# Designing a minibinder for an HPr family phosphocarrier protein

This site poses a mixed chemical problem. A helix displays greasy leucines beside a polar histidine and asparagine, while a neighbouring strand offers backbone hydrogen bonds among acidic side chains. The target is an HPr family phosphocarrier protein from an unclassified Ammoniphilus, and the binder has 90 residues. Every structure here is predicted, and every verdict on binding is computed from those structures rather than measured.

Target sequence: MKKEVKITLASHCSSECLVRFVHEANRFKSYILLHQDELEINAKGLLGILHLLNTSEGEELILSAEGMDAEQAVAHLSKILRQPPESMKEGG

Starting binder: DDEFRKKFLEIAIKLVEVFRRNIGNIKVMKESLERVVEEVKKEHGFSVYVYYEEEPIGGKVRIKIKFVFKDRKGKEYFILEFDIIYRLKQ

Predicted starting complex, target first:
Amino acid sequence: MKKEVKITLASHCSSECLVRFVHEANRFKSYILLHQDELEINAKGLLGILHLLNTSEGEELILSAEGMDAEQAVAHLSKILRQPPESMKEGG
Amino acid sequence: DDEFRKKFLEIAIKLVEVFRRNIGNIKVMKESLERVVEEVKKEHGFSVYVYYEEEPIGGKVRIKIKFVFKDRKGKEYFILEFDIIYRLKQ
Repeated sequence: MKKEVKITLASHCSSECLVRFVHEANRFKSYILLHQDELEINAKGLLGILHLLNTSEGEELILSAEGMDAEQAVAHLSKILRQPPESMKEGG
Repeated sequence: DDEFRKKFLEIAIKLVEVFRRNIGNIKVMKESLERVVEEVKKEHGFSVYVYYEEEPIGGKVRIKIKFVFKDRKGKEYFILEFDIIYRLKQ
């Protein structure tokens, strides 16, 4: 199963936000990519994801996942990038 | 702990900057990364091992770079990984 969503990064997504994103991404079995321009960044690799710190505010990215838990992965991870991490935990 | 995490995050950001500047120039990227790694070794006393993989995938290239940080006793403290795919030509 493959799932994709468009995401606009939250204003000033901090390095701590991105570290949490990578941590949460590693909990899923799917192969998860963030597409930025011509780059396809493995969501489970911290250094590639930290590249997003230099992304312009409001830039649209594509989050994709392929695997058995792809829908759950995209839903969960997109919330982290759209909102501060604290607000994302209530969805469990 | 928080000080430990902050230290490695600062190192991670330095490594990301080298990637950004040199993503289309692997040779220069590797040389620049080695300089940052040597600085980290001297400043913090870590052993740092760097593993590079470059894999063509159709008209794209996957680049994986893995940094393994170990203390002087050889215990692994932290692993930083760069894993991206980009198009060879535009």

In the starting model, the binder's helix 1 lies against the target's L47 to N54, and its strand 3 pairs with the backbone around E40 and N42. Each step modifies the baseline, meaning the best design so far. Changed residues are always the binder's.

## The sheet and its surroundings

Step 1 combines F67Q and I85M. F67, on strand 2, rests against the target's L47, and I85, on strand 3, makes a backbone hydrogen bond with target E40. This variant's predicted grip is far looser than before. No reliable docked arrangement emerges, so the baseline stays. A polar amide may be a poor neighbour for L47, but the two changes cannot be separated.

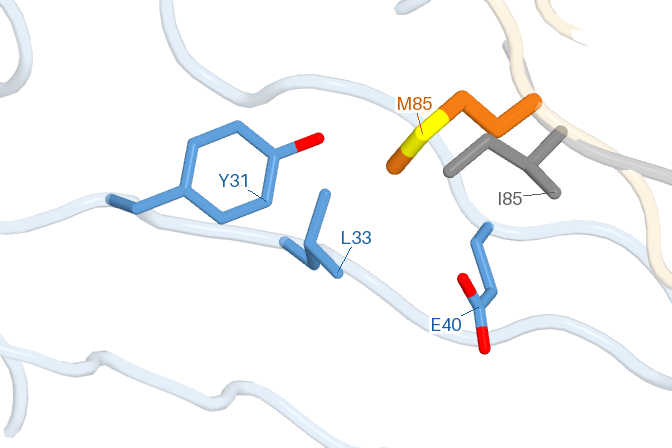
I85M near target Y31, L33 and E40, with the old side chain gray, the new one orange and target residues blue. Dashes in these pictures mark polar contacts in a single prediction; a bond that most other predictions lack is treated as absent in the text.

Step 2 is F82Y, on strand 3, where the phenylalanine covers target L47 and G48. It is worth a look because it improves predicted binding. Tyrosine keeps those contacts and also reaches target H51, touching it and forming a hydrogen bond. The likely benefit is that the ring still suits the greasy patch while the hydroxyl finds a partner at its rim. F82Y joins the baseline.

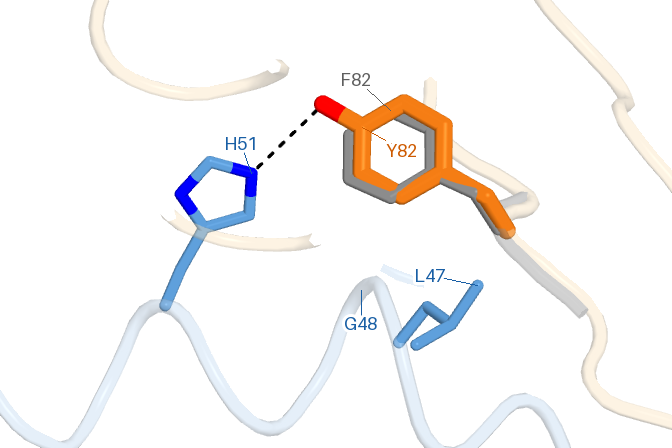
F82Y with target L47, G48 and H51.

Step 3 is K30R, at a helix 2 position with no lasting target contact. The variant shows essentially unchanged binding in the prediction. Arginine finds no steady partner either, as seems reasonable for a like-charged swap away from the interface, and K30 stays.

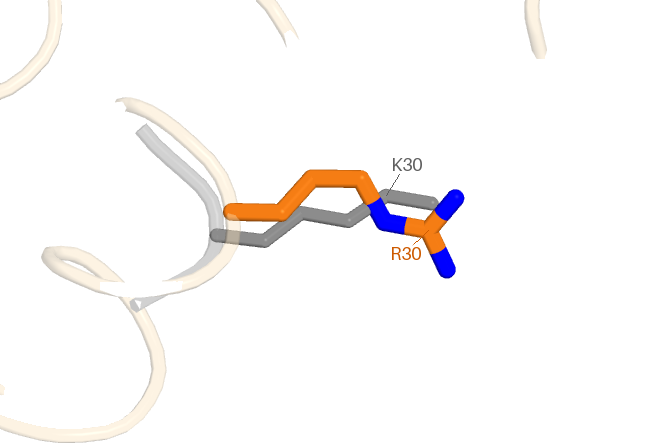
K30R, with no target residue close enough to draw.

Step 4 brings L15I, D83L and K89S. L15, on helix 1, touches target L47; D83, on strand 3, lies against target N42 with both backbone and side-chain hydrogen bonding; and loop residue K89 forms a salt bridge with target E38. The modelled variant engages the target far less strongly than the baseline does. It has no dependable placement and is dropped. Leucine cannot replace aspartate's side-chain hydrogen bonding, nor serine lysine's charge, so either loss could contribute.

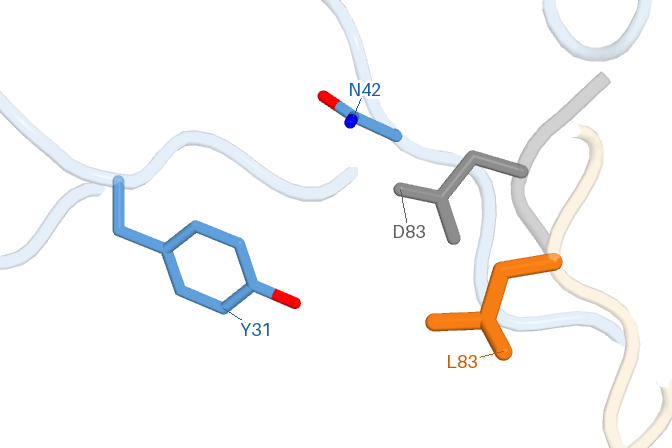
D83L with target Y31 and N42.

## Helix 1 and the strand edge

Step 5 pairs V16S with E81I. V16, on helix 1, sits against target L47 and L50, while E81, on strand 3, bonds backbone to backbone with L47. Predicted engagement intensifies, and both changes are carried forward. S16 keeps the leucine contacts and adds hydrogen bonds to H51 and the L47 backbone. I81 leans on target G45, and its backbone now bonds with L46 as well as L47. Either the added polar contacts or a better-seated strand could account for the gain.

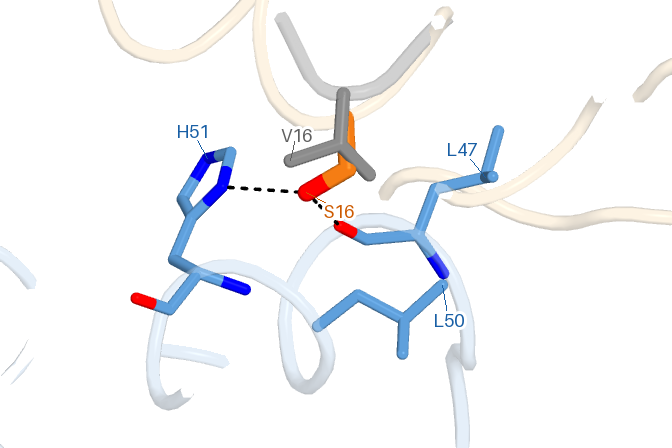
V16S with target L47, L50 and H51.

Step 6 is K60R, on strand 2, where lysine forms a salt bridge with target E40. Swap in arginine and the binder is predicted to bind much like the baseline. The salt bridge survives, so either positive group appears to serve. K60 stays.

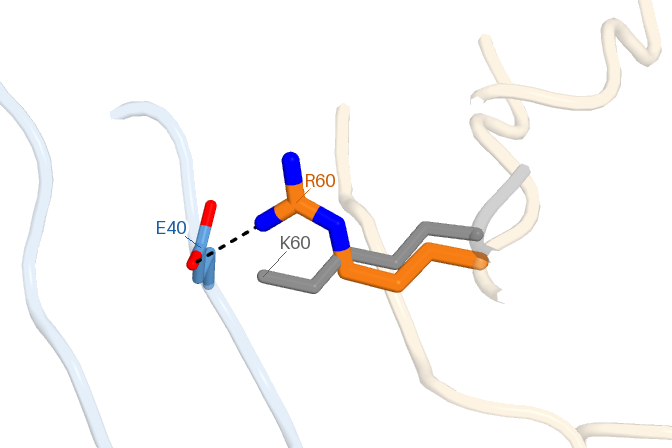
K60R with target E40.

Step 7 is R87M, at the end of strand 3, where arginine only grazes target E38. The computed grip is no tighter or looser than before. Methionine also just brushes E38, suggesting that the charge contributes little in this baseline. R87 is retained.

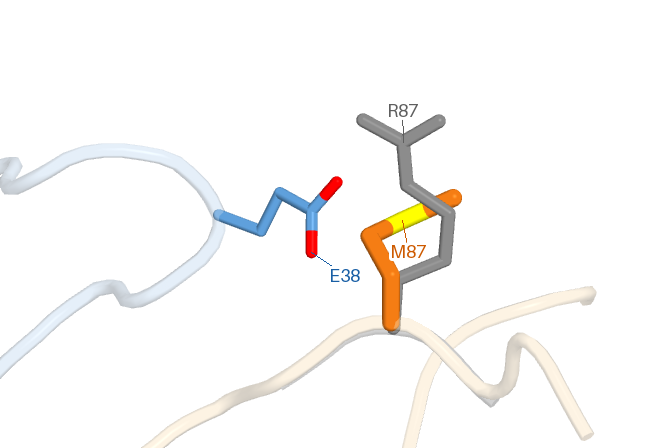
R87M with target E38.

Step 8 makes I81Y and I84K, both on strand 3. I81 touches target G45 and bonds to the L46 and L47 backbone, while I84 nestles against target I41. The pair is worth a look because it severely impairs predicted binding. No trustworthy complex forms, and the changes are discarded. Burying lysine's charge against I41 is a plausible cause, although the bulky tyrosine cannot be cleared.

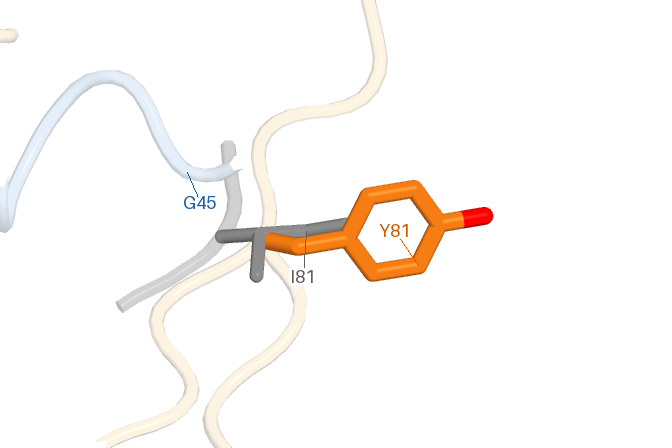
I81Y with target G45.

## Around L47 and H51

Step 9 is S16F. The serine touches target L47 and L50 and hydrogen-bonds with H51 and the L47 backbone. The variant shows about the same predicted binding. Phenylalanine rests on L50 and H51 without those hydrogen bonds, and the binder's R20 loses contact with H51. Added nonpolar surface may make up the difference; in any case, serine's bonds do not look indispensable. S16 stays.

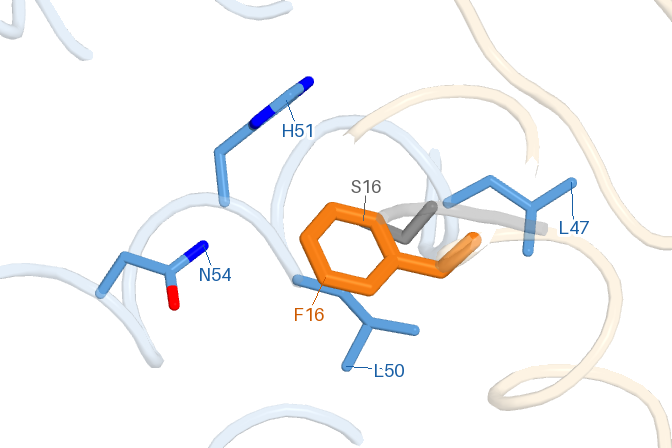
S16F with target L47, L50, H51 and N54.

Step 10 combines K60Y and F67M on strand 2, replacing the salt-bridge partner of target E40 and a ring that touches L47. In the model, this variant engages the target about as strongly as the baseline. Y60 has no stable contact, M67 scarcely reaches L47, and the binder's I85 no longer leans on E40. These contacts therefore seem expendable, with the caveat that position 67 remains hydrophobic here. Neither change is kept.

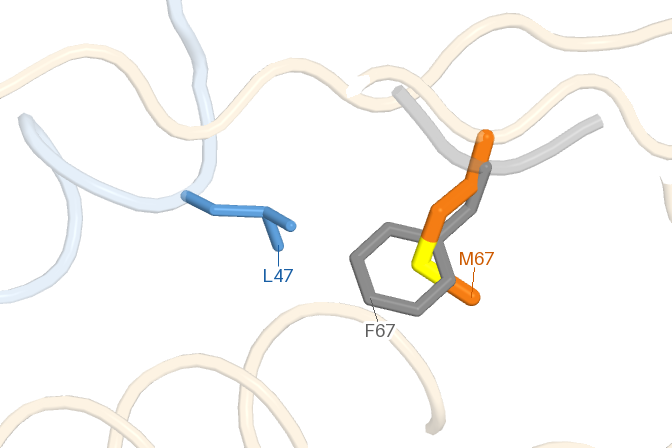
F67M with target L47.

Step 11 is I81L, where isoleucine touches target G45 and bonds to the L46 and L47 backbone. Predicted engagement remains steady. Leucine preserves all of this, though the binder's L9 loses touch with target S15. The exact branching at 81 seems unimportant, and I81 stays.

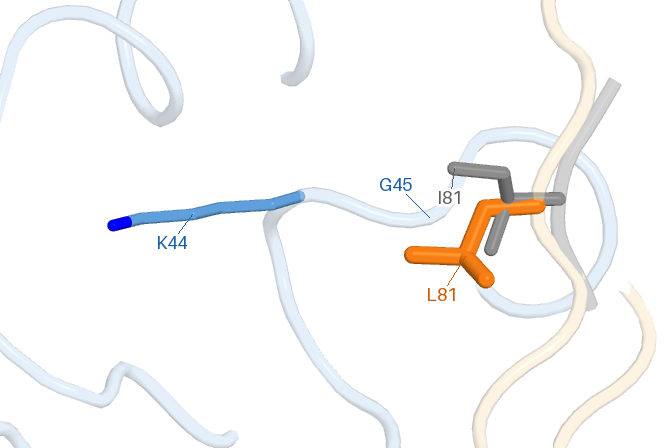
I81L with target K44 and G45.

Step 12, I81T, replaces that same isoleucine beside G45. With threonine swapped in, the binder is expected to bind just like the baseline. The G45 contact and backbone bonds persist despite the smaller, more polar side chain, which suggests that the main chain does much of the work. The baseline is unchanged.

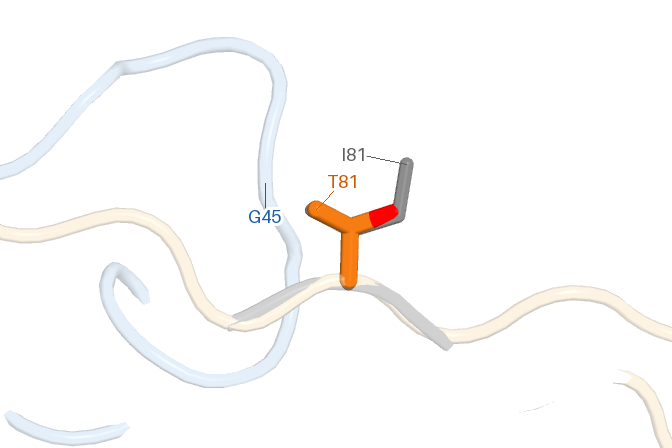
I81T with target G45.

Step 13 joins I13Y and Y82H. I13, on helix 1, lies against target L50 and L53, and Y82 spans L47, G48 and H51, hydrogen-bonding to the last. The predicted grip is much looser than before. Y13 hardly reaches L50, and H82 retains only L47. The binder's S16 also loses its side-chain bond to H51, and its I23 leaves target L39. New contacts from binder I84 to L39 and G48, and from Y86 to L39, evidently do not compensate. Histidine may be too short to bridge the patch, or tyrosine too bulky at 13. Both are dropped.

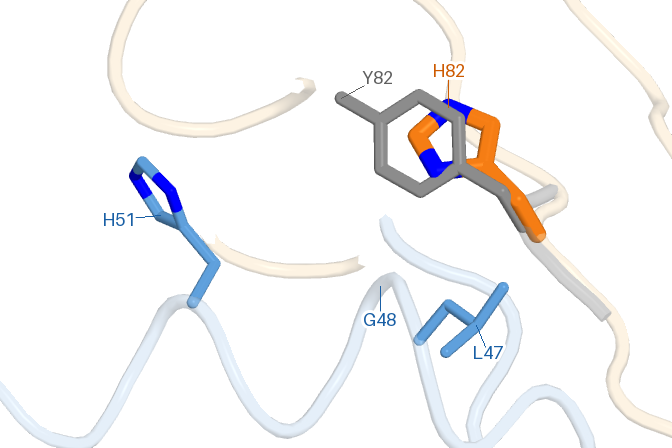
Y82H with target L47, G48 and H51.

## The polar rim and the acidic strand

Step 14 makes R20E, I85V and R87H. R20, on helix 1, touches target H51, I85 lies along E40 with a backbone bond, and R87 skims E38. This set is worth a look because it impairs predicted binding. Yet E20 keeps H51 and hydrogen-bonds to N54, V85 keeps the E40 contacts, and both H87 and the binder's K89 touch E38. The contacts do not explain the decline. Losing positive charge and adding negative charge near an acidic strand is one possibility. The baseline stays.

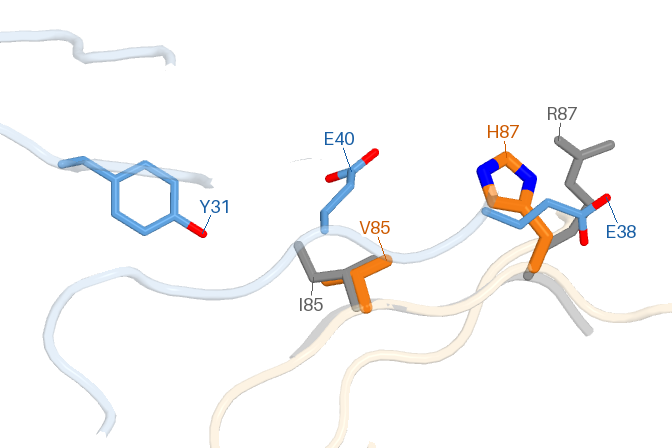
I85V and R87H with target Y31, E38 and E40.

Step 15 brings I13L, I85L and Y86F. I13 touches target L50 and L53, I85 pairs with E40, and Y86, on strand 3, only brushes E38 and L39. The variant shows no real change in computed binding. L13 keeps L50 but loses L53, L85 preserves the E40 contacts, and F86 settles against L39. These conservative swaps may be individually neutral or may offset each other. None is adopted.

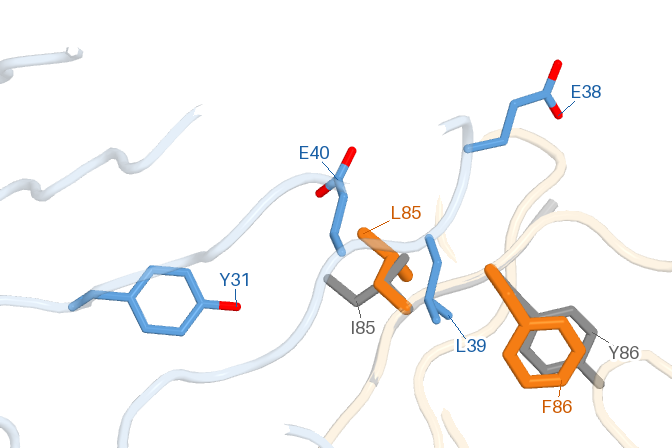
I85L and Y86F with target Y31, E38, L39 and E40.

Step 16 changes helix 1 with L15I, F19L and R20Q. L15 touches target L47, F19 makes only glancing contact with L47 and H51, and R20 rests on H51. The variant is predicted to engage the target more strongly than the baseline, and all three changes are kept. I15 holds on to L47, and L19 now sits properly against it. Q20 still touches H51 and hydrogen-bonds to its backbone and to N54. A snugger fit around L47 and a better polar match are both plausible reasons. L15I's presence here also suggests that it was not the main trouble in step 4.

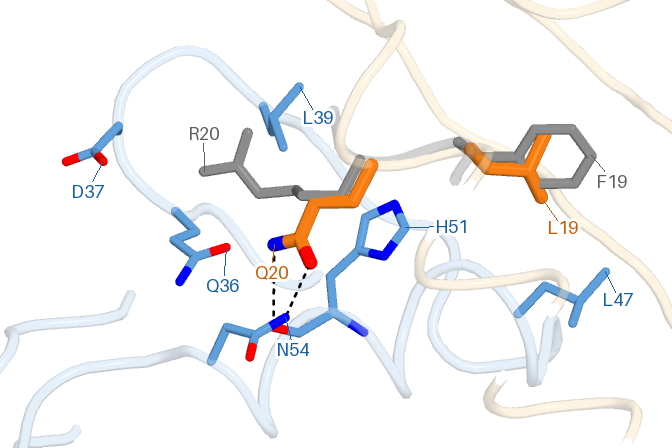
R20Q and F19L with target Q36, D37, L39, L47, H51 and N54.

Step 17 combines Q20R, R35K and I81K. Q20 hydrogen-bonds with the target's N54 and H51 backbone, R35 on helix 2 has no persistent contact, and I81 touches G45 while bonding to the L46 and L47 backbone. Predicted engagement holds steady, so the baseline stands. R20 touches H51 and N54 without hydrogen bonds, K35 finds no partner, and K81 keeps only the backbone bonds. The binder's R87, salt-bridged to target E38 in this baseline, now merely touches it. Since arginine can return at 20, the previous gain may owe more to positions 15 and 19.

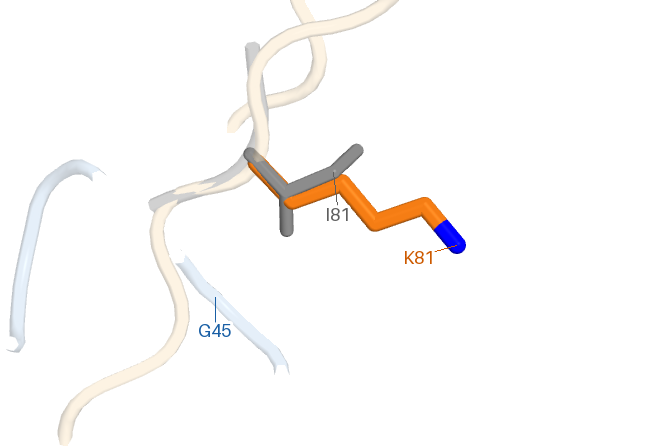
I81K with target G45.

Step 18 is Q20K alone, replacing the amide that bonds to target N54 and the H51 backbone. Swap in lysine and the modelled binding matches the baseline. K20 keeps the H51 interactions but loses the bond to N54, which therefore appears optional. Q20 stays.

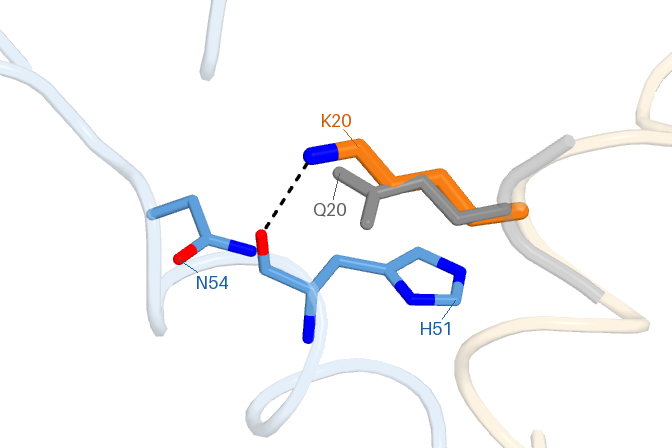
Q20K with target H51 and N54.

Step 19 pairs Q20R with I81D, again replacing the glutamine at target H51 and N54 and the isoleucine at G45. The predicted grip is no tighter or looser, and neither change is kept. R20 touches H51 and N54, while D81 loses G45 but maintains the backbone bonds to L46 and L47. Tolerance of either charge at 81 fits a mainly backbone role.

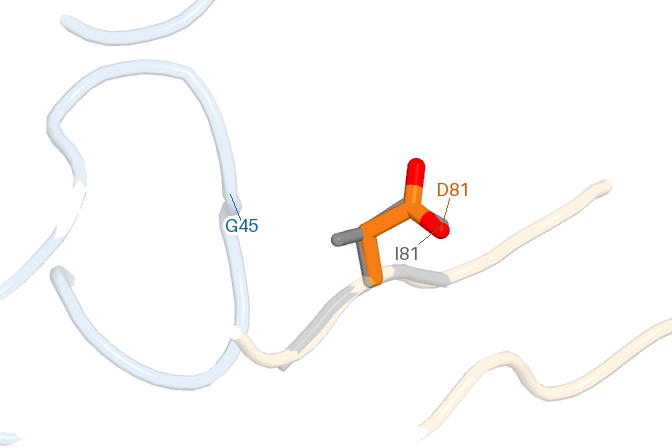
I81D with target G45.

## The whole interface

The best design is the baseline from step 16, carrying L15I, V16S, F19L, R20Q, E81I and F82Y. Its interface is confidently modelled, and its predicted binding is far better than the starting binder's.

Final binder: DDEFRKKFLEIAIKISEVLQRNIGNIKVMKESLERVVEEVKKEHGFSVYVYYEEEPIGGKVRIKIKFVFKDRKGKEYFILIYDIIYRLKQ

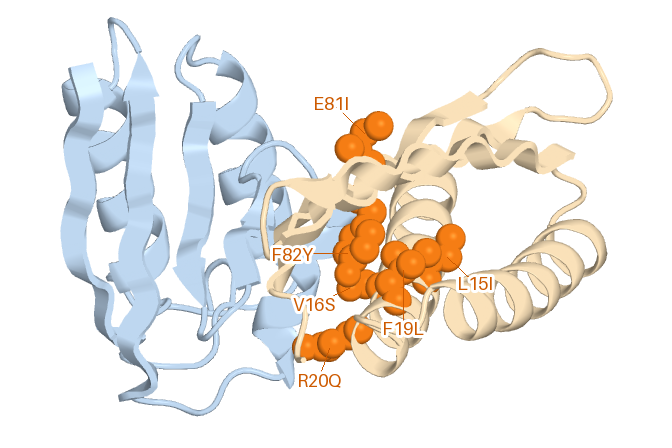
The final complex, with the target pale blue, the binder pale orange and side chains that differ from the start shown as orange spheres.

The predictions favor a hydrophobic cradle around target L47, built from binder I15, L19, F67, L80 and Y82, with I13 covering L50 and L53. Tyrosine at 82 is the one gain traced to a single change, probably because it both covers the patch and hydrogen-bonds to H51. Nearby, position 16 accepts serine or phenylalanine, and position 20 accepts glutamine, lysine or arginine.

They also favor keeping strand 3 bonded through its backbone: position 81 to target L46 and L47, 83 to N42, and 85 to E40. The side chain at 81 can vary widely, whereas the safer choices elsewhere are aspartate at 83, a hydrophobic residue at 84 against I41, and isoleucine or leucine at 85. Salt bridges from 60 and 87 appear secondary.

The changes to be wary of are polar or charged residues at 67 or 84, leucine at 83, tyrosine at 13, histidine at 82 and glutamate at 20. Each appears only alongside other changes in a design predicted to bind worse, so each is a suspect rather than an established cause.